# Substitutions in a minibinder against a DUF6150 family protein

The target was a DUF6150 family protein from Betaproteobacteria.

Target sequence: MTIVYQISNPGDAQLRVALVDRGMADLLVYRTSSRGMASRDSVWYITRDRQEAGVRVCFVSLGMAQLRIAFVSTYGEAGWQNPQLRHARML

Starting binder: NKKNKKKLKKLIKEFLKLEKKYGPLAAEVKAQMIMLVALFNKADDDEIEEIILEAFKNVLQQFKEKKAQ

Here is the predicted structure of the unmutated complex.
Amino acid sequence: MTIVYQISNPGDAQLRVALVDRGMADLLVYRTSSRGMASRDSVWYITRDRQEAGVRVCFVSLGMAQLRIAFVSTYGEAGWQNPQLRHARML
Amino acid sequence: NKKNKKKLKKLIKEFLKLEKKYGPLAAEVKAQMIMLVALFNKADDDEIEEIILEAFKNVLQQFKEKKAQ
Repeated sequence: MTIVYQISNPGDAQLRVALVDRGMADLLVYRTSSRGMASRDSVWYITRDRQEAGVRVCFVSLGMAQLRIAFVSTYGEAGWQNPQLRHARML
Repeated sequence: NKKNKKKLKKLIKEFLKLEKKYGPLAAEVKAQMIMLVALFNKADDDEIEEIILEAFKNVLQQFKEKKAQ
């Protein structure tokens, strides 16, 4: 389950992410309003409740980022664009 | 939304001050800031806008901390 809590301190983040244009992204992310749909690395439910979260993410500069993402508007668009990073177990 | 657009304008003003102060040294973040503005203008829901604003703010703060050292 990819349930994300957004934090502002990169030192406390489990994953540091840069928000980029889709052509630069390692992962295309579909944001869901339904926790049940958040079963894949590429489908995120973003929560305002820290206790609910499975992963704490900080949006950072490109130089600090472990992963580059872009949000997409449909479930079918979501997916890994860099398959080697999929195997790095970031999510 | 009108509230988030005002927040973005404030963050852009903050970046322009940093660009004026640091000149070419701010180039490392300028392209990312321009991209974040473009992404904000394309966003079609408030949550995406808020995420982009937080990213913009974080990138500015990280740059300021790096240059204060």

None of these binders was made or assayed; all structures and binding outcomes are computed predictions.

## Step 1: E54Q/Q62H

Computed against the starting design, the first reference, E54Q/Q62H was strongly negative for binding. On binder helix 3, Glu54 had rested against target Gln6, while Gln62 had touched target Val60 and Met64 and hydrogen-bonded to the Ser61 backbone. The variant could not be placed reliably, so neither substitution could be singled out, and both were dropped.

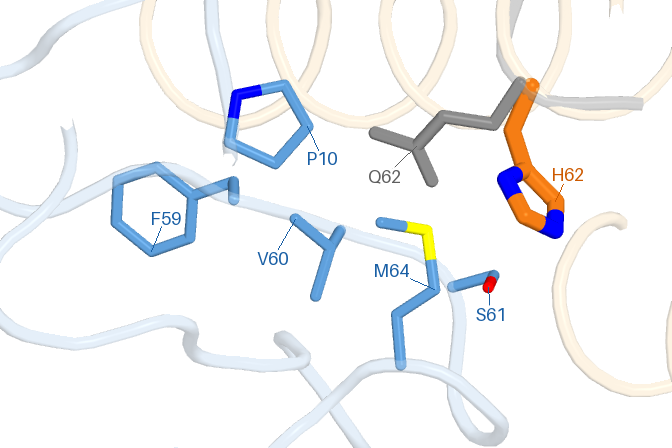
Q62H overlaid on the earlier pose, with the old side chain gray, the new one orange, and target Pro10, Phe59, Val60, Ser61 and Met64 blue. Each close-up shows one of several predicted models, with close polar atoms joined by dashes; the description keeps to bonds found in a majority of the models.

## Step 2: V59I

Against the target, the V59I variant was predicted to perform better than the reference, and it took over that role. On helix 3, valine had touched target Ser61; isoleucine reached Val60 as well, its extra carbon plausibly filling a small gap. Binder Glu28 also gained a hydrogen bond to target Ser61, although binder Gln32, Asn58 and Gln62 lost contacts.

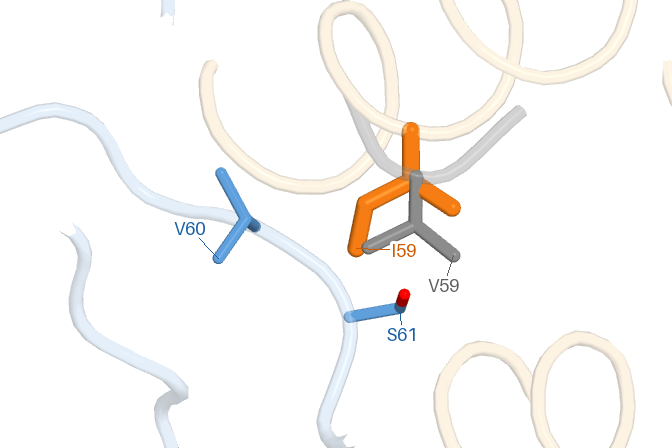
V59I beside target Val60 and Ser61.

## Step 3: D45Y/Q62F

For D45Y/Q62F, predicted binding stayed about the same. In the binder loop, Asp45 had formed a salt bridge with target Arg31, which tyrosine only grazed. Binder position 62 traded target Pro10 for Met64, and binder Ile51 picked up target Ile46. New nonpolar contacts may have offset the lost charge pair. Neither substitution was kept.

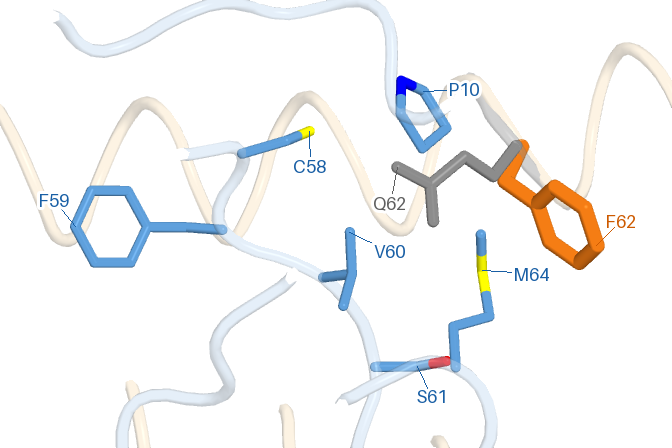
Q62F among target Pro10, Phe59, Val60 and Met64.

## Step 4: E28S/E47M

Computed against the reference, E28S/E47M was flat for binding and was not retained. Glu28, on binder helix 2, had hydrogen-bonded to target Ser61 and the backbone of Leu62 and Gly63; the shorter serine made no lasting contact. Binder Met47 lost the salt bridge to target Arg31 but lay against Arg31 and Ile46. New contacts from binder Gln32 and Glu54 may have compensated.

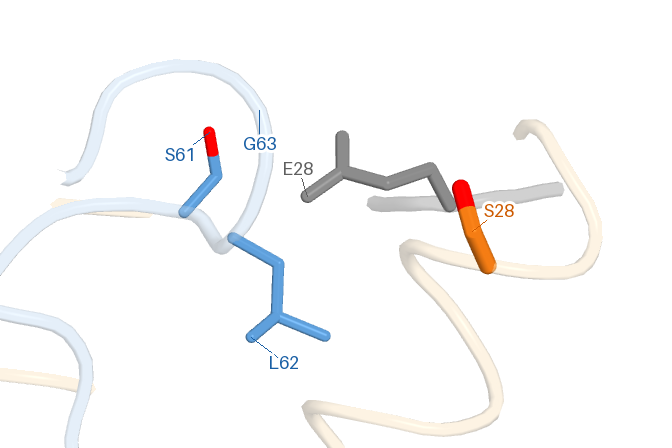
E28S near target Ser61, Leu62 and Gly63.

## Step 5: E28I/E47L/E50S

The E28I/E47L/E50S variant was predicted to perform far worse than the reference and was discarded. It had no dependable binding mode. Three binder acids were gone: Glu28 from beside target Ser61, Glu47 from target Arg31, and Glu50 from the edge of target Arg48. Losing the first two had just been tolerated, so the cause may have been the particular replacements, E50S or the cumulative loss of charge.

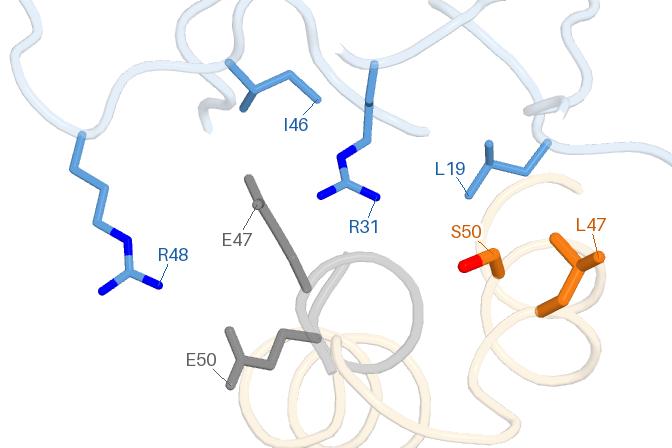
E47L and E50S overlaid on the earlier pose, with target Leu19, Arg31, Ile46 and Arg48.

## Step 6: Q32M/A55L

For Q32M/A55L, predicted binding deteriorated sharply, with no convincing complex, and the reference stood. Binder Gln32 had hydrogen-bonded to the backbone of target Leu19 and Leu62, a job methionine is ill suited to. Binder Ala55 had sat against target Phe59, where leucine may have been too bulky. Either could have been responsible.

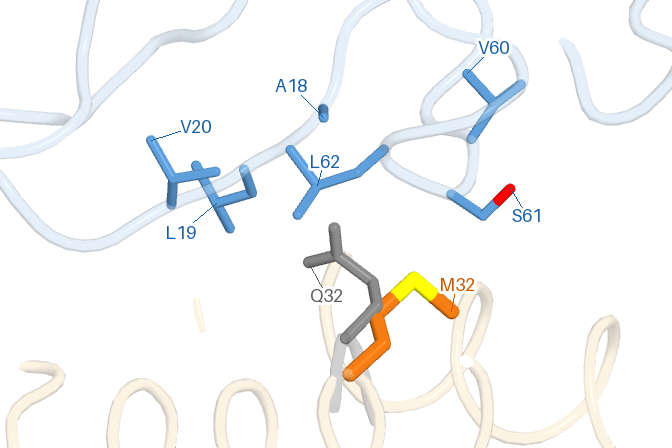
Q32M with target Leu19, Val20, Ser61 and Leu62.

## Step 7: I51E/Q62I

The computed effect of I51E/Q62I on binding was neutral, and the pair was left behind. Binder Ile51 had leaned on target Phe59 and Phe71. Glutamate kept Phe71, hydrogen-bonded to target Gln6 and paired with target Arg31, but binder Asp45 and Glu47 lost their bridges to that arginine, suggesting a mere exchange of partners. Binder Ile62 kept target Pro10 and added Met64.

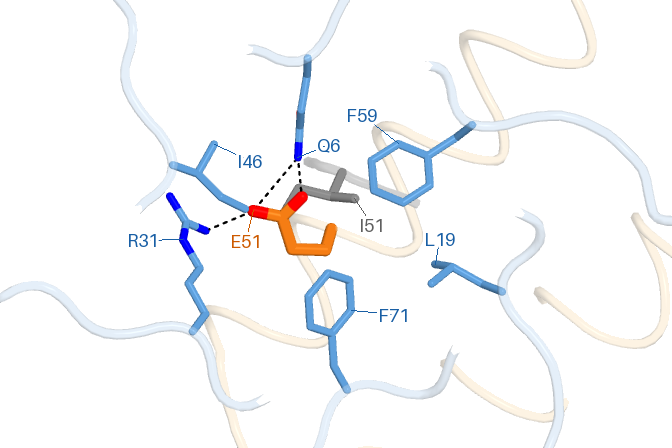
I51E among target Gln6, Arg31, Phe59 and Phe71.

## Step 8: E28V/Q32N

Against the target, E28V/Q32N was expected to do worse than the reference, which stayed in place. Binder Val28 lost glutamate's hydrogen bonds around target Ser61. Binder Asn32 held the backbone of target Leu62 but no longer reached Leu19. Since serine had been tolerated at position 28, the shorter amide was a plausible contributor, though valine could not be cleared.

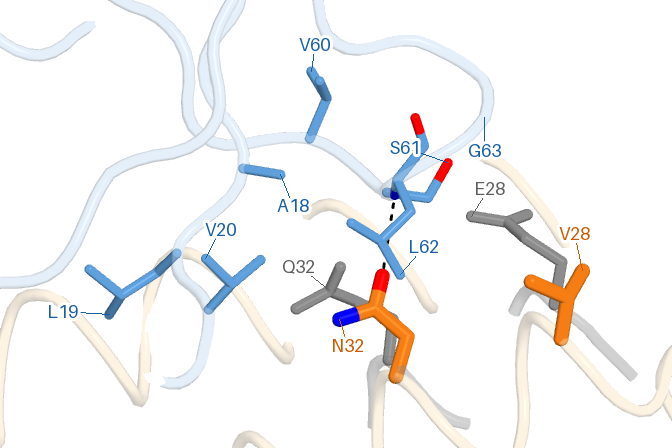
Q32N and E28V near target Leu19, Ser61, Leu62 and Gly63.

## Step 9: A26V/Q32D/I48L

For A26V/Q32D/I48L, predicted binding improved, and all three substitutions entered the reference. Binder Leu48 met target Phe71, whereas isoleucine had lain against Arg31; an aromatic ring is arguably the better partner for a hydrocarbon side chain. Binder Asp32 lost the bond to target Leu19, kept the one to the Leu62 backbone, and nestled against Ser61 and Leu62. Binder position 26 stayed off the interface. The credit could not be divided.

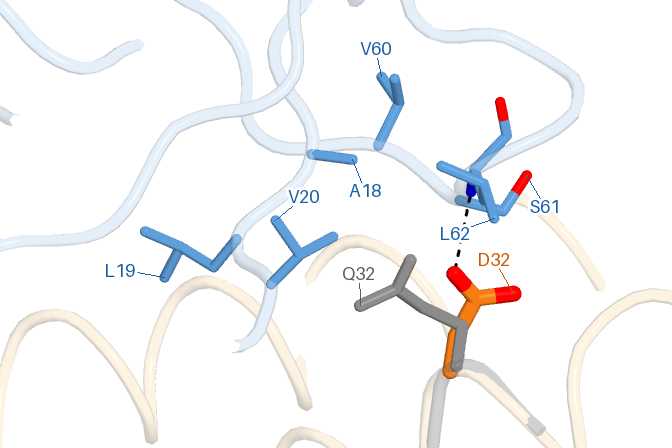
Q32D beside target Leu19, Val60, Ser61 and Leu62.

## Step 10: V29Q/E50H/I59F

Computed against the new reference, V29Q/E50H/I59F was negative for binding and was dropped. Binder His50 touched target Arg48 without glutamate's salt bridge, and binder Gln29 lost valine's faint contact with target Ser61. The binder's new Phe59 met target Val60 and Ser61, just as isoleucine had. The missing charge pair or crowding by the ring may have been the cost.

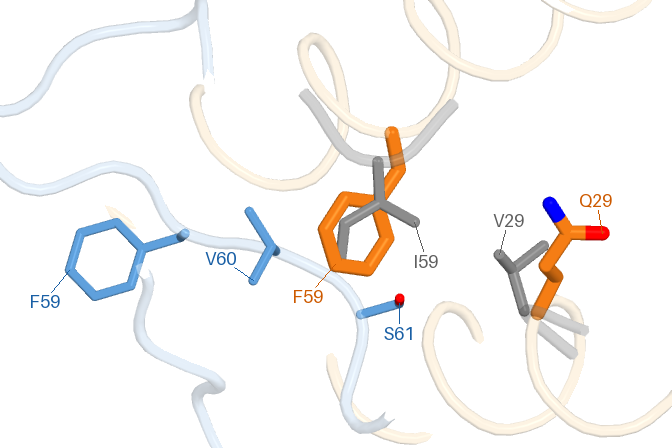
Binder I59F and V29Q with target Phe59, Val60 and Ser61.

## Step 11: K5E/V37I

The K5E/V37I variant was predicted to perform on par with the reference and was not adopted. Binder positions 5, on helix 1, and 37, on helix 2, had no persistent target contact before or after, which probably explained why even a charge reversal mattered so little.

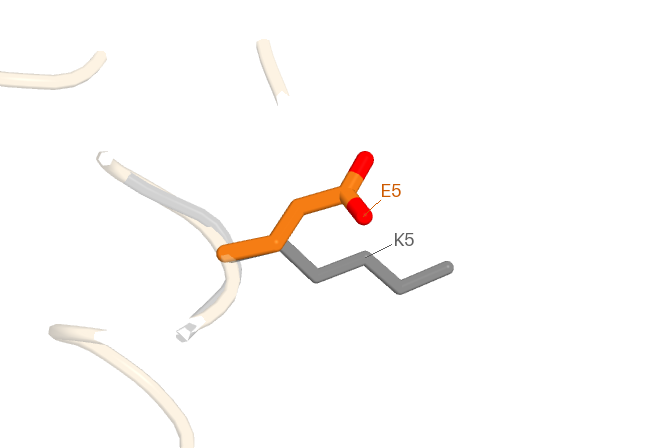
K5E, with no target residue close enough to draw.

## Step 12: L25R/D32N/M35Q

For L25R/D32N/M35Q, modelled binding weakened, so the reference held. Binder Asn32 preserved the hydrogen bond to the target Leu62 backbone but lost aspartate's close fit against Ser61 and Leu62. Binder Met35 had covered target Val20 and Asp21; glutamine kept only Val20. Binder position 25 remained out of contact. Looser packing along helix 2 was a reasonable explanation.

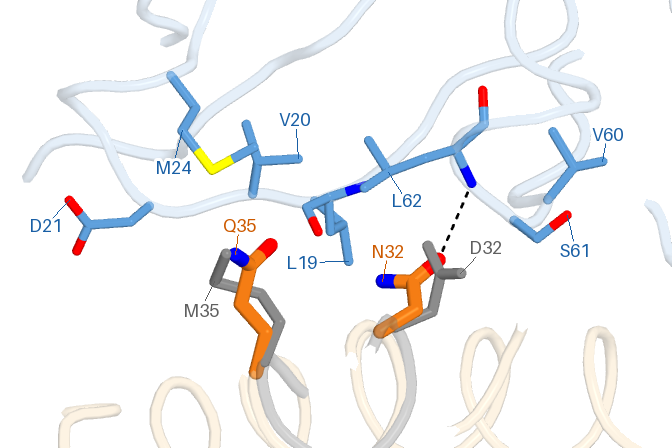
M35Q and D32N near target Val20, Asp21, Ser61 and Leu62.

## Step 13: E54Q/N58D

Computed against the reference, E54Q/N58D was positive for binding, and both substitutions were carried forward. Binder Gln54 settled against target Gln6, which glutamate had only brushed. Binder Asp58 kept asparagine's contact with target Ser8 and added a hydrogen bond, as suits a carboxylate near a serine. The backbone of binder Ile51 also bonded to target Gln6, and binder Ile59 exchanged target Ser61 for Phe59. Together, the pair seemed to seat helix 3 better.

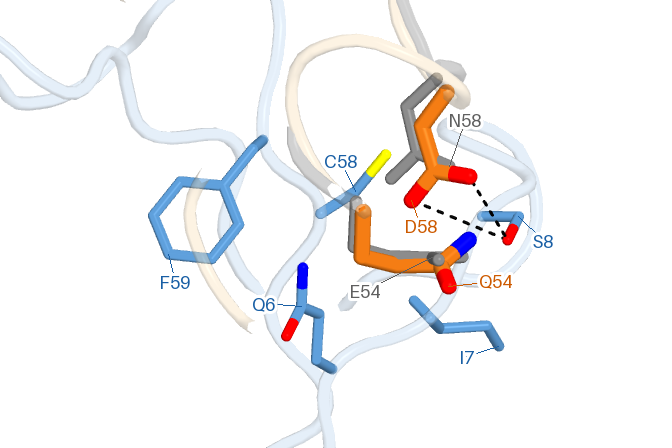
N58D and E54Q alongside target Gln6, Ile7, Ser8 and Phe59.

## Step 14: Q62H

Against the target, Q62H was predicted to match the reference and was not kept. Like binder Gln62, histidine touched target Pro10 and bonded to the Ser8 backbone, though it lost the backbone bond to target Phe59. Both substitutions from step 1 were now present without penalty, so their effect apparently depended on the surrounding sequence.

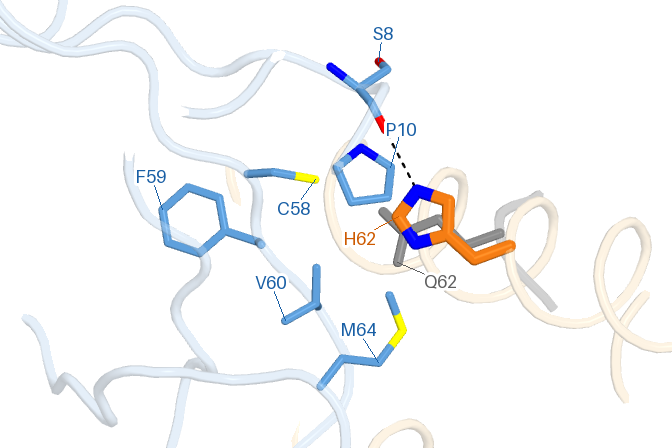
Q62H near target Ser8, Pro10, Phe59 and Met64.

## Step 15: M35W/D45Y

For M35W/D45Y, predicted binding fell steeply, and the variant, which lacked a trustworthy placement, was discarded. Binder Met35 had lain over target Val20 and Asp21, and binder Asp45 had paired with target Arg31. Because D45Y had been tolerated in step 3, albeit in different company, suspicion fell on the large, rigid tryptophan.

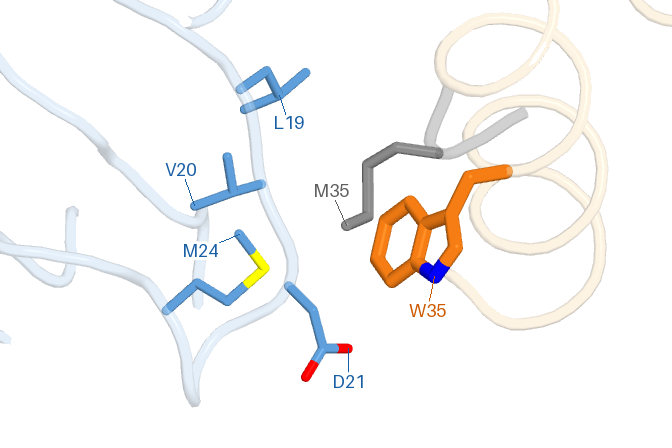
M35W overlaid on the earlier pose, with target Leu19, Val20, Asp21 and Met24.

## Step 16: L48Q/I51S/Q54S

The computed effect of L48Q/I51S/Q54S on binding was negative, and none was retained. Binder Gln48 still touched target Phe71, and binder Ser54 bonded to target Gln6. Binder Ser51 left target Phe59 for Phe71 and a hydrogen bond to Arg31. Elsewhere, the salt bridge to target Arg48 and binder Asp58's bond to target Ser8 disappeared. The new polar contacts apparently could not repay these losses and the reduced hydrophobic cover.

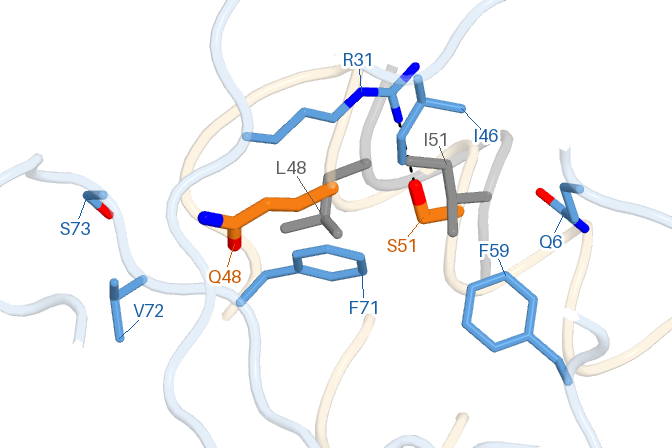
I51S and L48Q among target Gln6, Arg31, Phe59 and Phe71.

## Step 17: N41K

The N41K variant was expected to bind about as well as the reference, which was unchanged. Neither asparagine nor lysine at this helix 2 position engaged the target consistently, so the added charge presumably had little to act on.

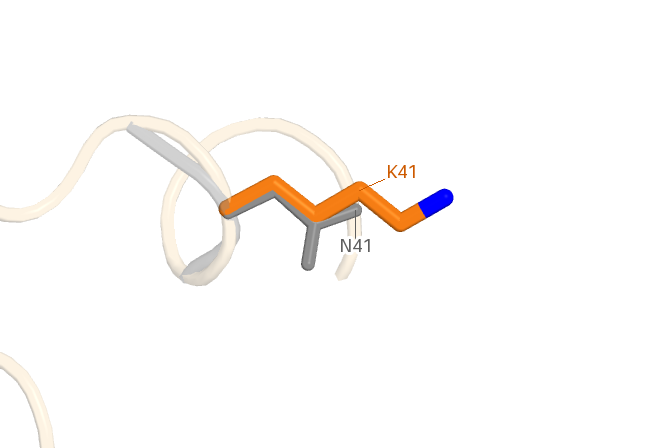
N41K, with no target residue near enough to show.

## Step 18: D44E/D58I

For D44E/D58I, predicted binding declined, and the pair was dropped. Either acid at binder loop position 44 merely skimmed target Ser73. Binder Ile58 still touched target Ser8 but lost aspartate's hydrogen bond, and the backbone bond to target Gln6 and salt bridge to Arg48 went too. With much of step 13's network undone, D58I was the likelier cause.

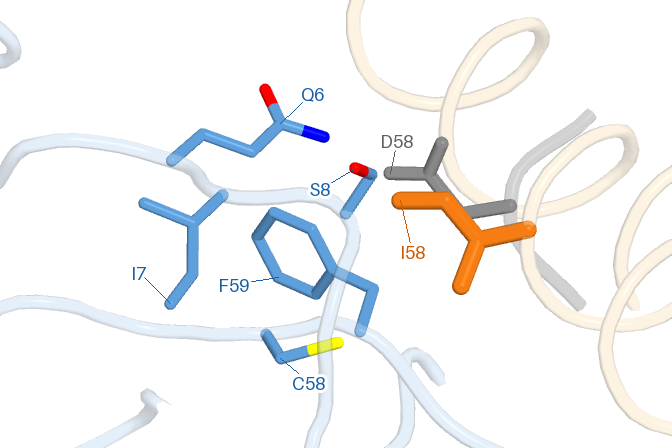
D58I beside target Gln6, Ile7, Ser8 and Phe59.

## Step 19: M35Q

Computed against the reference, M35Q was flat for binding and was not adopted. Binder Gln35 stayed against target Val20 and replaced methionine's packing against Asp21 with a hydrogen bond to its backbone. This suggested that the decline in step 12 owed more to D32N or L25R, although the background had since changed.

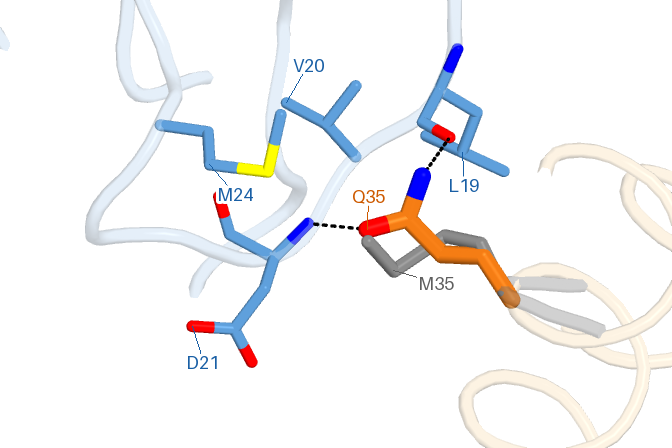
M35Q with target Leu19, Val20, Asp21 and Met24.

## The final design: A26V/Q32D/I48L/E54Q/N58D/V59I

The best design was the reference established in step 13. It was predicted to bind far better than the start, with a confidently modelled interface.

Final binder: NKKNKKKLKKLIKEFLKLEKKYGPLVAEVKADMIMLVALFNKADDDELEEIILQAFKDILQQFKEKKAQ

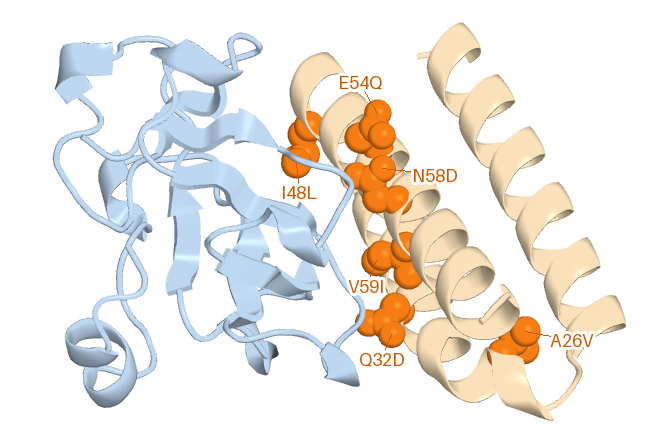
The final complex, with the target pale blue, the binder pale orange and side chains that differ from the start as orange spheres.

## What this target wants from a binder

The predictions favored a hydrophobic center. Binder Leu36 and Leu39, never varied, covered target Leu19. On helix 3, binder Leu48 met target Phe71, while binder Ile51, Ala55 and Ile59 gathered around target Phe59. Isoleucine at 59 was the only gain traced to a single substitution. Binder position 35 accepted a flexible methionine or glutamine against target Val20.

Around that center, they favored binder Asp32 at the target Leu62 backbone, and binder Gln54 and Asp58 at target Gln6 and Ser8. Salt bridges joined binder Asp45 and Glu47 to target Arg31, binder Glu50 to target Arg48, and binder Lys42 to target Asp21. Binder position 62 was usually permissive, and the substitutions at 5, 37 and 41 made little difference.

The predictions disfavored variants with bulky replacements at binder positions 35, 55 or 59, methionine or asparagine at 32, isoleucine at 58, polar residues at both 48 and 51, or no acid at 50. Each of these warnings came from combined substitutions, so none was established for one residue alone.